A binder for this site had to cover a surface of mixed chemistry, where strands placed hydrophobic side chains among polar ones, and a short helix and exposed loops formed the edges. The problem was to bury the greasy parts without stranding the polar groups. The target was a VOC family protein from Bacteroidota, possibly a single domain of it, and the design was a 72-residue minibinder. Every structure and every effect on binding came from a prediction model's assessment of the interface, and none was measured.

The target sequence was: MAQINAYINFNGQCREAMNFYQHCLGGELNLQKISESPMAAQLPSQKAGQILHGSLVSDSIVIMASDISAFNFVKGNNVNLCLQCDSNAEIDKYFLSLSRDGVVKTPLHQTFWGSTYGEFTDRYGISWILNYTKH

The starting binder was: SLVSNSSLSPRLRRKIEEVWRPSLEITLLKIRQGMIQEVRERAAETGDTENVEEEIEEIRRRIARIGREMLQ

Folding the sequences together gives this model.
């Protein structure tokens, strides 16, 4: 069965960003540096400390990432990671931590149909939607 | 934490392993494509196209060798 995973290209910030996401979201983080692989001989030596590949994994989350990016790396704004939360306490916690030093687009608020909702771009340029639906 | 790692459930451990291999495969192929693109861009800029396909085949062989080593 196919599944969708996030794969995020960074241009040198992969270790910092993935540690940040682990701090906010939890999960098991695994990273491999370019210098820890035979690929080191094939890439510029100044990239040796950058991340060849890595993942943050939990029961509900898979984020893959690397510092391997295109020559003309560009951050976009047309894709969002949507985090469906299970309580007001949870959405408050995630919104506060993930949005820190980012740009809030829509502050957390209750919608007229009873949900809690907010949007932001985080400090690494990743767009997030956080939502909690009451039952 | 290191303590969390030692107590991972078998299901979560399998999930991590199942993600790890594709993660590496994807990054190796992105590196290969970037190297090929650099060869083609240099050839276009300098007009020196005589050895382009040989350079690309060497890149393919090199990445294949590294992939076999890392993915065993």
């Amino acid at each position: 069965m196919a599944q969708i995973n996030a794969y995020i290209n960074f241009n040198g910030q992969c270790r910092e960003a993935m540690n940040f996401y682990q701090h906010c979201l939890g999960g098991e983080l695994n990273l491999q540096k370019i210098s820890e692989s035979p690929m080191a001989a094939q890439l510029p030596s100044q990239k040796a400390g950058q991340i060849l590949h890595g993942s943050l994994v939990s029961d509900s989350i898979v984020i893959m990432a690397s510092d391997i990016s295109a020559f003309n790396f560009v951050k976009g704004n047309n894709v969002n990671l949507c985090l469906q939360c299970d309580s007001n306490a949870e959405i408050d916690k995630y919104f506060l931590s993930l949005s820190r030093d980012g740009v809030v687009k829509t502050p957390l608020h209750q919608t007229f149909w009873g949900s809690t909702y907010g949007e932001f771009t985080d400090r690494y340029g990743i767009s997030w939607i956080l939502n909690y639906t009451k039952h | 934490s290191l303590v969390s790692n030692s107590s991972l459930s078998p299901r979560l451990r399998r999930k991590i392993e199942e993600v790890w291999r594709p993660s590496l495969e994807i990054t190796l192929l992105k590196i290969r494509q970037g190297m090929i693109q650099e060869v083609r861009e240099r050839a276009a800029e300098t007009g020196d196209t005589e050895n382009v396909e040989e350079e690309i085949e060497e890149i393919r062989r090199r990445i294949a060798r590294i992939g076999r080593e890392m993915l065993q």

In what follows, three-letter residue names belong to the target unless marked as the binder's. The binder's first helix crossed the strands, with lysine 15 hydrogen-bonded to the backbone of Ser58 and Asp59, and tryptophan 20 against Asn30, Leu31, Gln32 and His53. Its second helix met Pro38, Met39 and Gln42. Each mutant was built on the baseline, the best design so far, and compared with it.

The first mutant combined leucine 8 to serine, valine 19 to methionine, leucine 24 to alanine and lysine 30 to alanine, and predicted affinity decreased. Serine gained a hydrogen bond to Glu28, but methionine lost Val57, alanine 24 lost a backbone hydrogen bond to His53, and alanine 30 left Tyr7 for Ser69. Thinner coverage of the strands may have outweighed the gains.

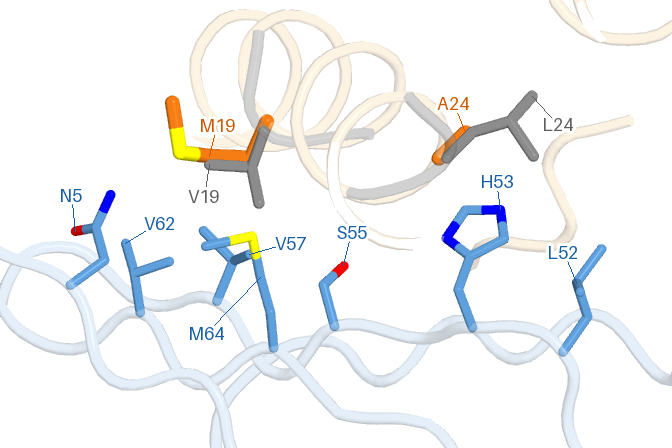
Valine 19 to methionine and leucine 24 to alanine are shown near Val57, Val62 and His53, with old side chains gray, new ones orange and target residues blue. Throughout, dashed lines are the polar contacts of just the one model drawn; only those that persist from model to model count as bonds in the text.

Leucine 8 to serine, lysine 15 to arginine, glutamate 18 to arginine and isoleucine 31 to leucine were together disfavored by the calculation. Arginine 15 kept the hydrogen bond to Ser58 but not to Asp59, which also lost its salt bridge with binder Arg11. Leucine 31 no longer reached Leu43, so both polar and hydrophobic contacts had suffered.

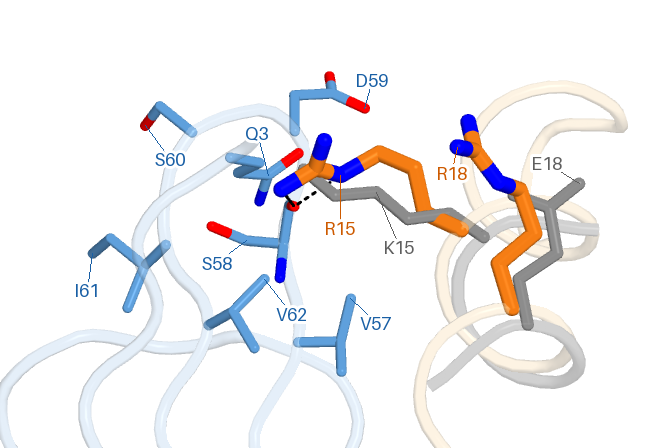
Lysine 15 to arginine and glutamate 18 to arginine are shown beside Val57, Ser58 and Asp59.

With proline 22 to glycine, leucine 24 to glutamate, glutamate 41 to glutamine and isoleucine 66 to glycine, predicted affinity was essentially unchanged. Glutamate 24 preserved the contacts with His53. Glycine 66 gave up Met39 and Gln42, but binder Leu28 and Met70 picked up Met39, perhaps compensating. The baseline stayed.

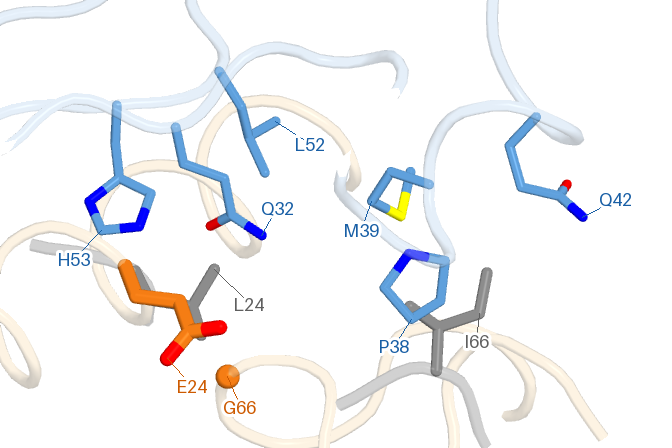
Leucine 24 to glutamate and isoleucine 66 to glycine are shown with His53, Met39 and Gln42.

Isoleucine 26 to valine, isoleucine 63 to tyrosine and isoleucine 66 to tyrosine were predicted to weaken binding greatly. Valine still touched Tyr7 and both tyrosines met Met39, but Gln42 lost binder positions 35 and 66. Two large rings may have been awkward against the target's helix.

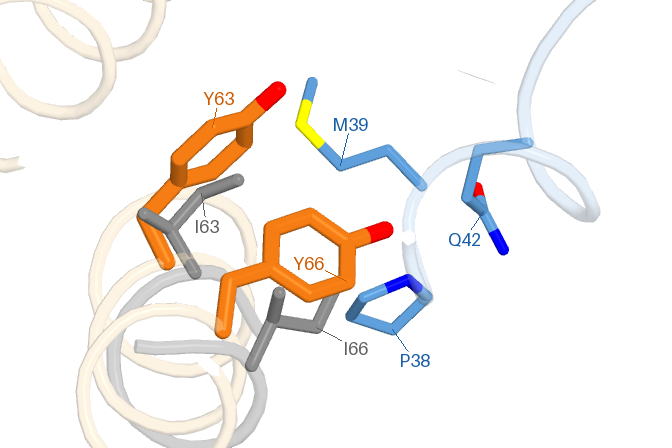
Isoleucines 63 and 66 to tyrosine are shown facing Pro38, Met39 and Gln42.

Predicted affinity decreased with isoleucine 26 to leucine, glutamate 41 to aspartate and isoleucine 66 to methionine. Leucine retained Tyr7 and methionine added Pro38, while binder Ile63 left Met39 and binder Glu69 left Pro38. The longer side chain may simply have displaced its neighbors.

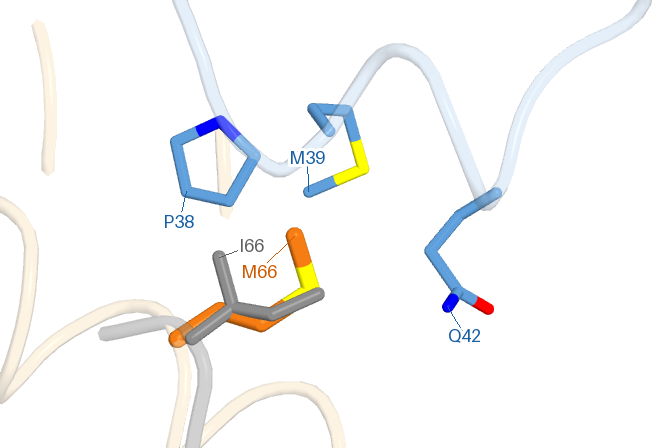
Isoleucine 66 to methionine is shown with Pro38, Met39 and Gln42.

The single replacement proline 22 to methionine was predicted to strengthen binding, and became the baseline. Proline had only grazed Met64, and methionine made similarly faint contact with Met64 and Asn5. However, binder Ile26 now reached Met64 and binder Leu2 met Asn30. Proline lacks the amide hydrogen that a helix uses, so removing it plausibly let the first helix settle, although the earlier mutant with glycine here had brought no gain.

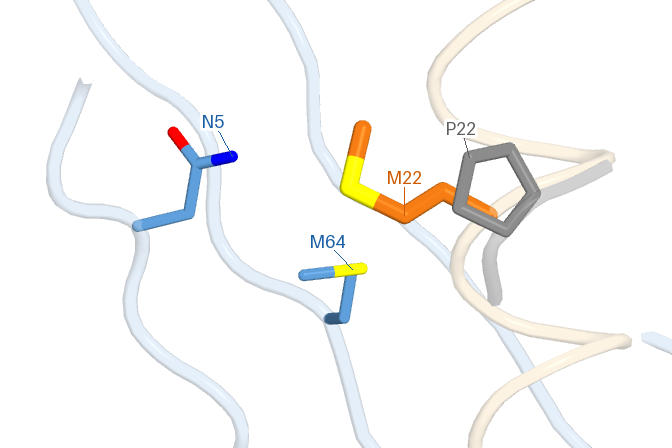
Proline 22 to methionine is shown near Asn5 and Met64.

The calculation strongly disfavored leucine 24 to serine, threonine 27 to phenylalanine and isoleucine 31 to tryptophan. Threonine had hydrogen-bonded to Tyr7 and rested on His53; phenylalanine did neither, reaching Met39 instead. Serine hydrogen-bonded to His53 without packing against it, and tryptophan found no new partners. Crowding by two rings and the loss of a hydroxyl were both plausible causes.

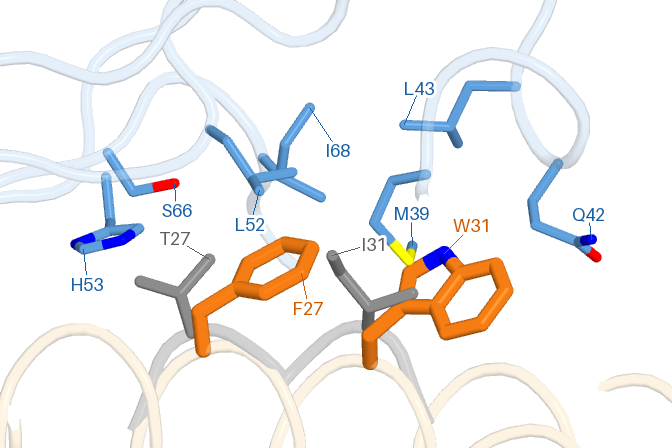
Threonine 27 to phenylalanine and isoleucine 31 to tryptophan are shown among Met39, Leu43, Leu52, His53 and Ile68.

Leucine 2 to isoleucine, leucine 24 to phenylalanine and isoleucine 63 to valine decreased predicted affinity. The first two kept their partners, Asn30 and His53. The shorter valine fell away from Met39, and binder Met35 left Gln42, suggesting a looser hold on the target's helix.

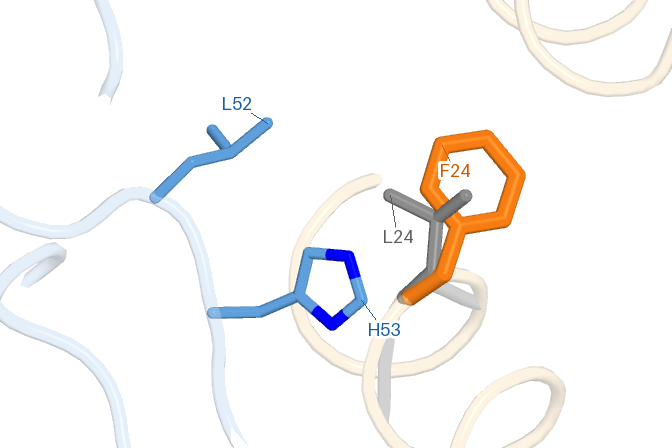
Leucine 24 to phenylalanine is shown beside Leu52 and His53.

Glutamate 17 to aspartate left predicted affinity about the same and was not kept. Neither acid made steady contact with the target, and binder Leu8 slipped from Glu28 at no evident cost.

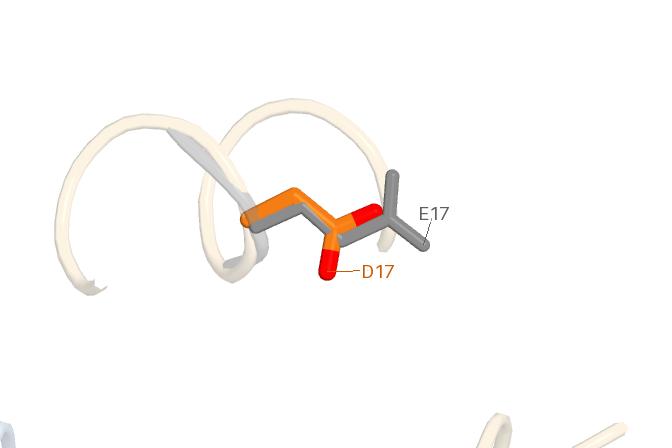
Glutamate 17 to aspartate is shown, with no target residue near enough to draw.

Serine 4 to lysine, leucine 12 to methionine, leucine 29 to lysine and lysine 30 to methionine increased predicted affinity, and all four entered the baseline. The new lysines had no steady partners. Methionine 12 extended its packing from Ser58 to Asp59, and methionine 30 offered Tyr7 an uncharged neighbor, which may have suited the ring. No replacement could be credited alone.

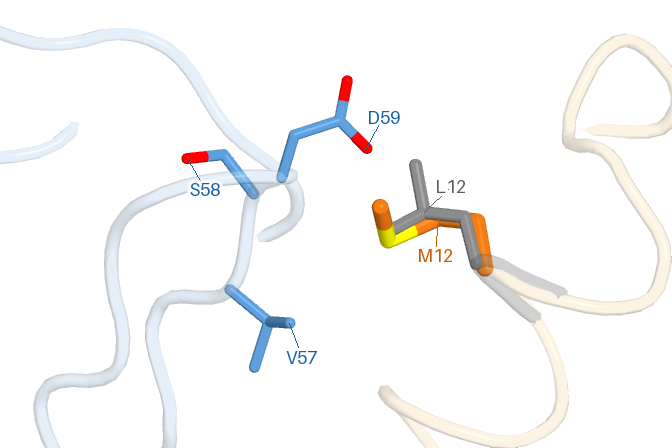
Leucine 12 to methionine is shown beside Val57, Ser58 and Asp59.

Lysine 15 to glutamine, leucine 28 to phenylalanine and methionine 70 to proline produced a large decrease in predicted affinity. Phenylalanine kept Met39, but glutamine lost both backbone hydrogen bonds to the loop, and proline abandoned Ser37, Pro38 and Leu52. Anchors on both helices had gone at once.

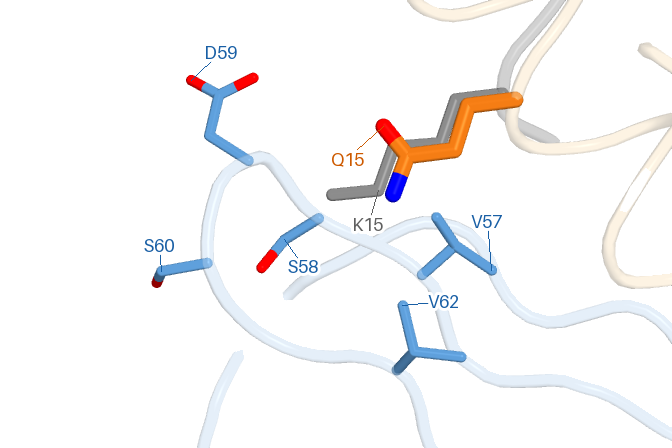
Lysine 15 to glutamine is shown with Val57, Ser58 and Asp59.

The mutant with isoleucine 16 to tryptophan, methionine 30 to leucine and methionine 35 to leucine was disfavored by the calculation. Tryptophan exchanged Glu28 and Val57 for Asn30, perhaps because it could not fit where isoleucine had sat. Leucine 30 retained Tyr7, while leucine 35 only brushed Gln42 and Phe71.

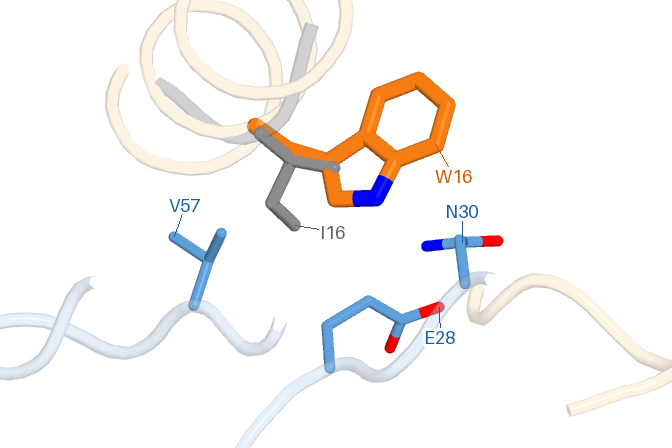
Isoleucine 16 to tryptophan is shown with Glu28, Asn30 and Val57.

Tryptophan 20 to glutamine, leucine 24 to tyrosine, isoleucine 31 to phenylalanine and isoleucine 63 to serine were predicted to weaken binding. Phenylalanine added Phe71, but glutamine kept only Asn30 from the broad patch that tryptophan had covered. Tyrosine lost the backbone hydrogen bond to His53, and serine lost Met39. Those losses probably dominated.

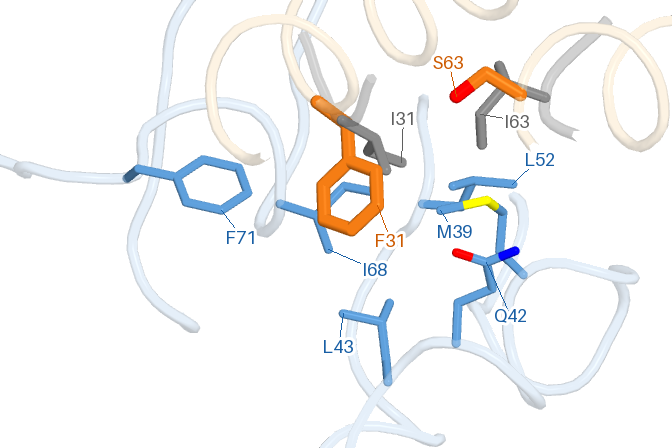
Isoleucine 31 to phenylalanine and isoleucine 63 to serine are shown near Met39, Leu43, Ile68 and Phe71.

Glutamate 25 to lysine, isoleucine 31 to phenylalanine and arginine 62 to isoleucine were favored by the calculation, and were carried forward together. Phenylalanine again joined Phe71 to the cluster of Met39, Leu43 and Ile68, and binder Met35 moved onto Phe71 too. Isoleucine 62 packed against Gln42 without arginine's hydrogen bond, and lysine 25 had no steady partner. Fuller hydrophobic packing was a possible explanation.

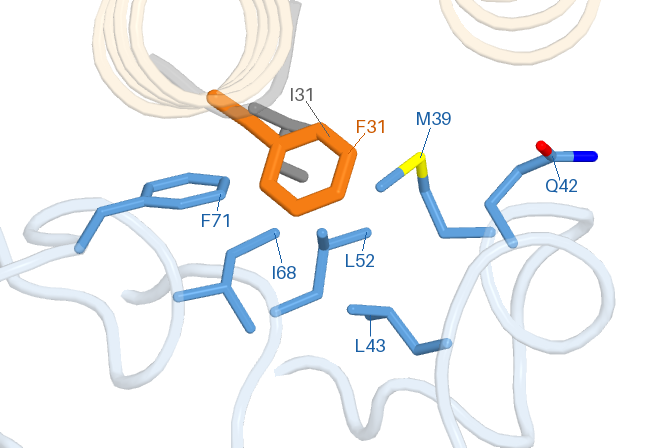
Isoleucine 31 to phenylalanine is shown among Met39, Leu43, Ile68 and Phe71.

The calculation was indifferent to isoleucine 63 to leucine. A marginal contact with Met39 became a steady one, which evidently was not enough, and isoleucine stayed.

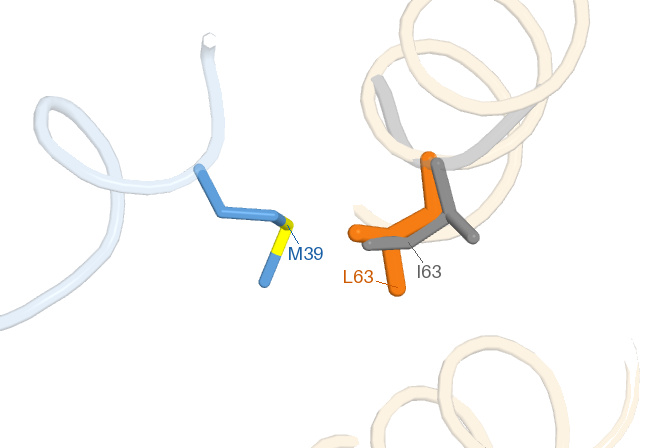
Isoleucine 63 to leucine is shown beside Met39.

Predicted affinity decreased sharply with lysine 15 to asparagine, isoleucine 16 to phenylalanine, isoleucine 63 to phenylalanine and isoleucine 66 to valine. Asparagine, presumably too short, lost both hydrogen bonds to the loop. The other three kept or extended their contacts, but Phe71 parted from binder positions 31 and 35.

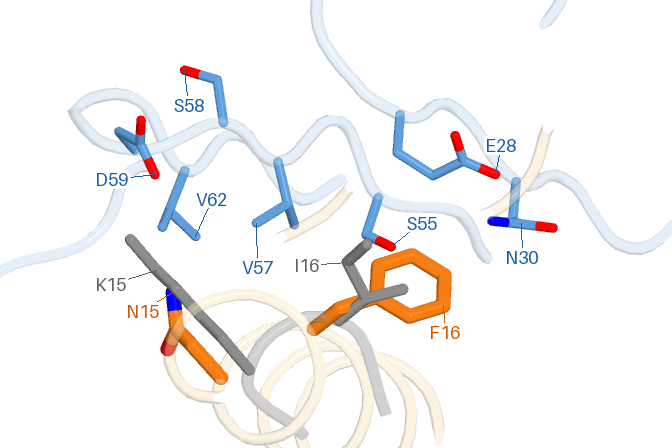
Isoleucine 16 to phenylalanine and lysine 15 to asparagine are shown with Glu28, Asn30, Val57, Ser58 and Asp59.

Methionine 12 to leucine, glutamate 18 to arginine, phenylalanine 31 to isoleucine and glutamate 38 to glutamine left predicted affinity roughly level. Position 12 lost Asp59, and positions 31 and 38 lost Phe71, while binder Thr27 regained a hydrogen bond to the Leu52 backbone. Two earlier replacements had been reversed, so neither appeared indispensable. The baseline stood.

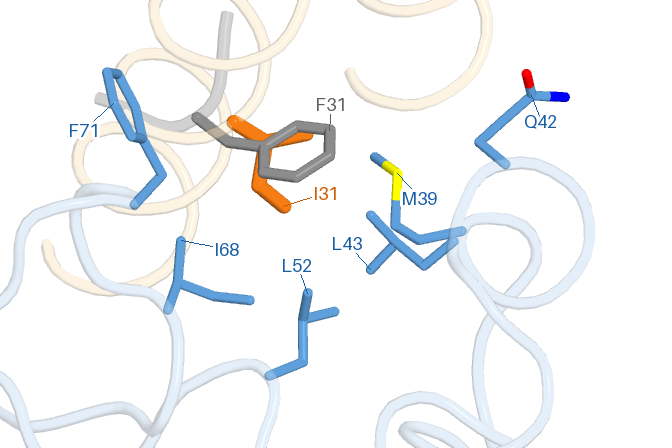
Phenylalanine 31 to isoleucine is shown with Met39, Leu43, Ile68 and Phe71.

The best design carried lysines at 4, 25 and 29, methionines at 12, 22 and 30, phenylalanine at 31 and isoleucine at 62. Its interface was modelled with confidence, and it was predicted to bind far more strongly than the start.

Its sequence was: SLVKNSSLSPRMRRKIEEVWRMSLKITLKMFRQGMIQEVRERAAETGDTENVEEEIEEIRRIIARIGREMLQ

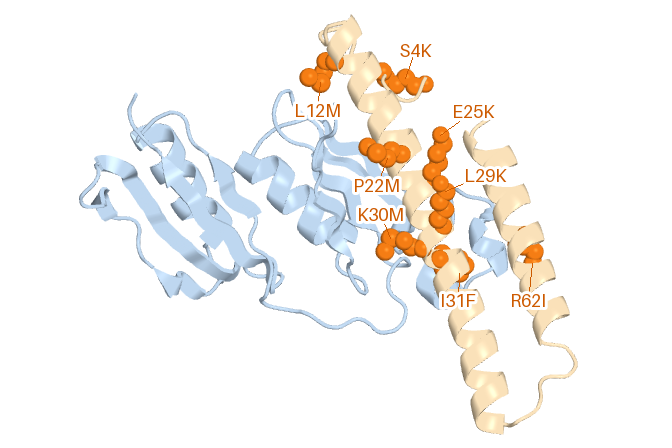
The whole final complex is shown with the target pale blue, the binder pale orange and the changed side chains as orange spheres.

The predictions favored a first helix with methionine rather than proline at 22, the only gain traced to one replacement. The remaining preferences were inferred from combined changes. On the strands, the calculation favored lysine 15 for the backbone of Ser58 and Asp59, compact aliphatic residues at 16 and 19 for Val57, tryptophan 20 for the patch around His53, and threonine 27 for Tyr7. Methionine suited position 30, and isoleucine or phenylalanine at 31 served the cluster of Met39, Leu43 and Ile68. On the second helix, it favored moderately sized hydrophobic residues, with methionine 70 against Ser37, Pro38 and Leu52. The things to avoid, by these predictions, were short amides at 15, proline at 70, and aromatic rings at 16, 24, 27, 63 and 66, all of which appeared only in disfavored mutants.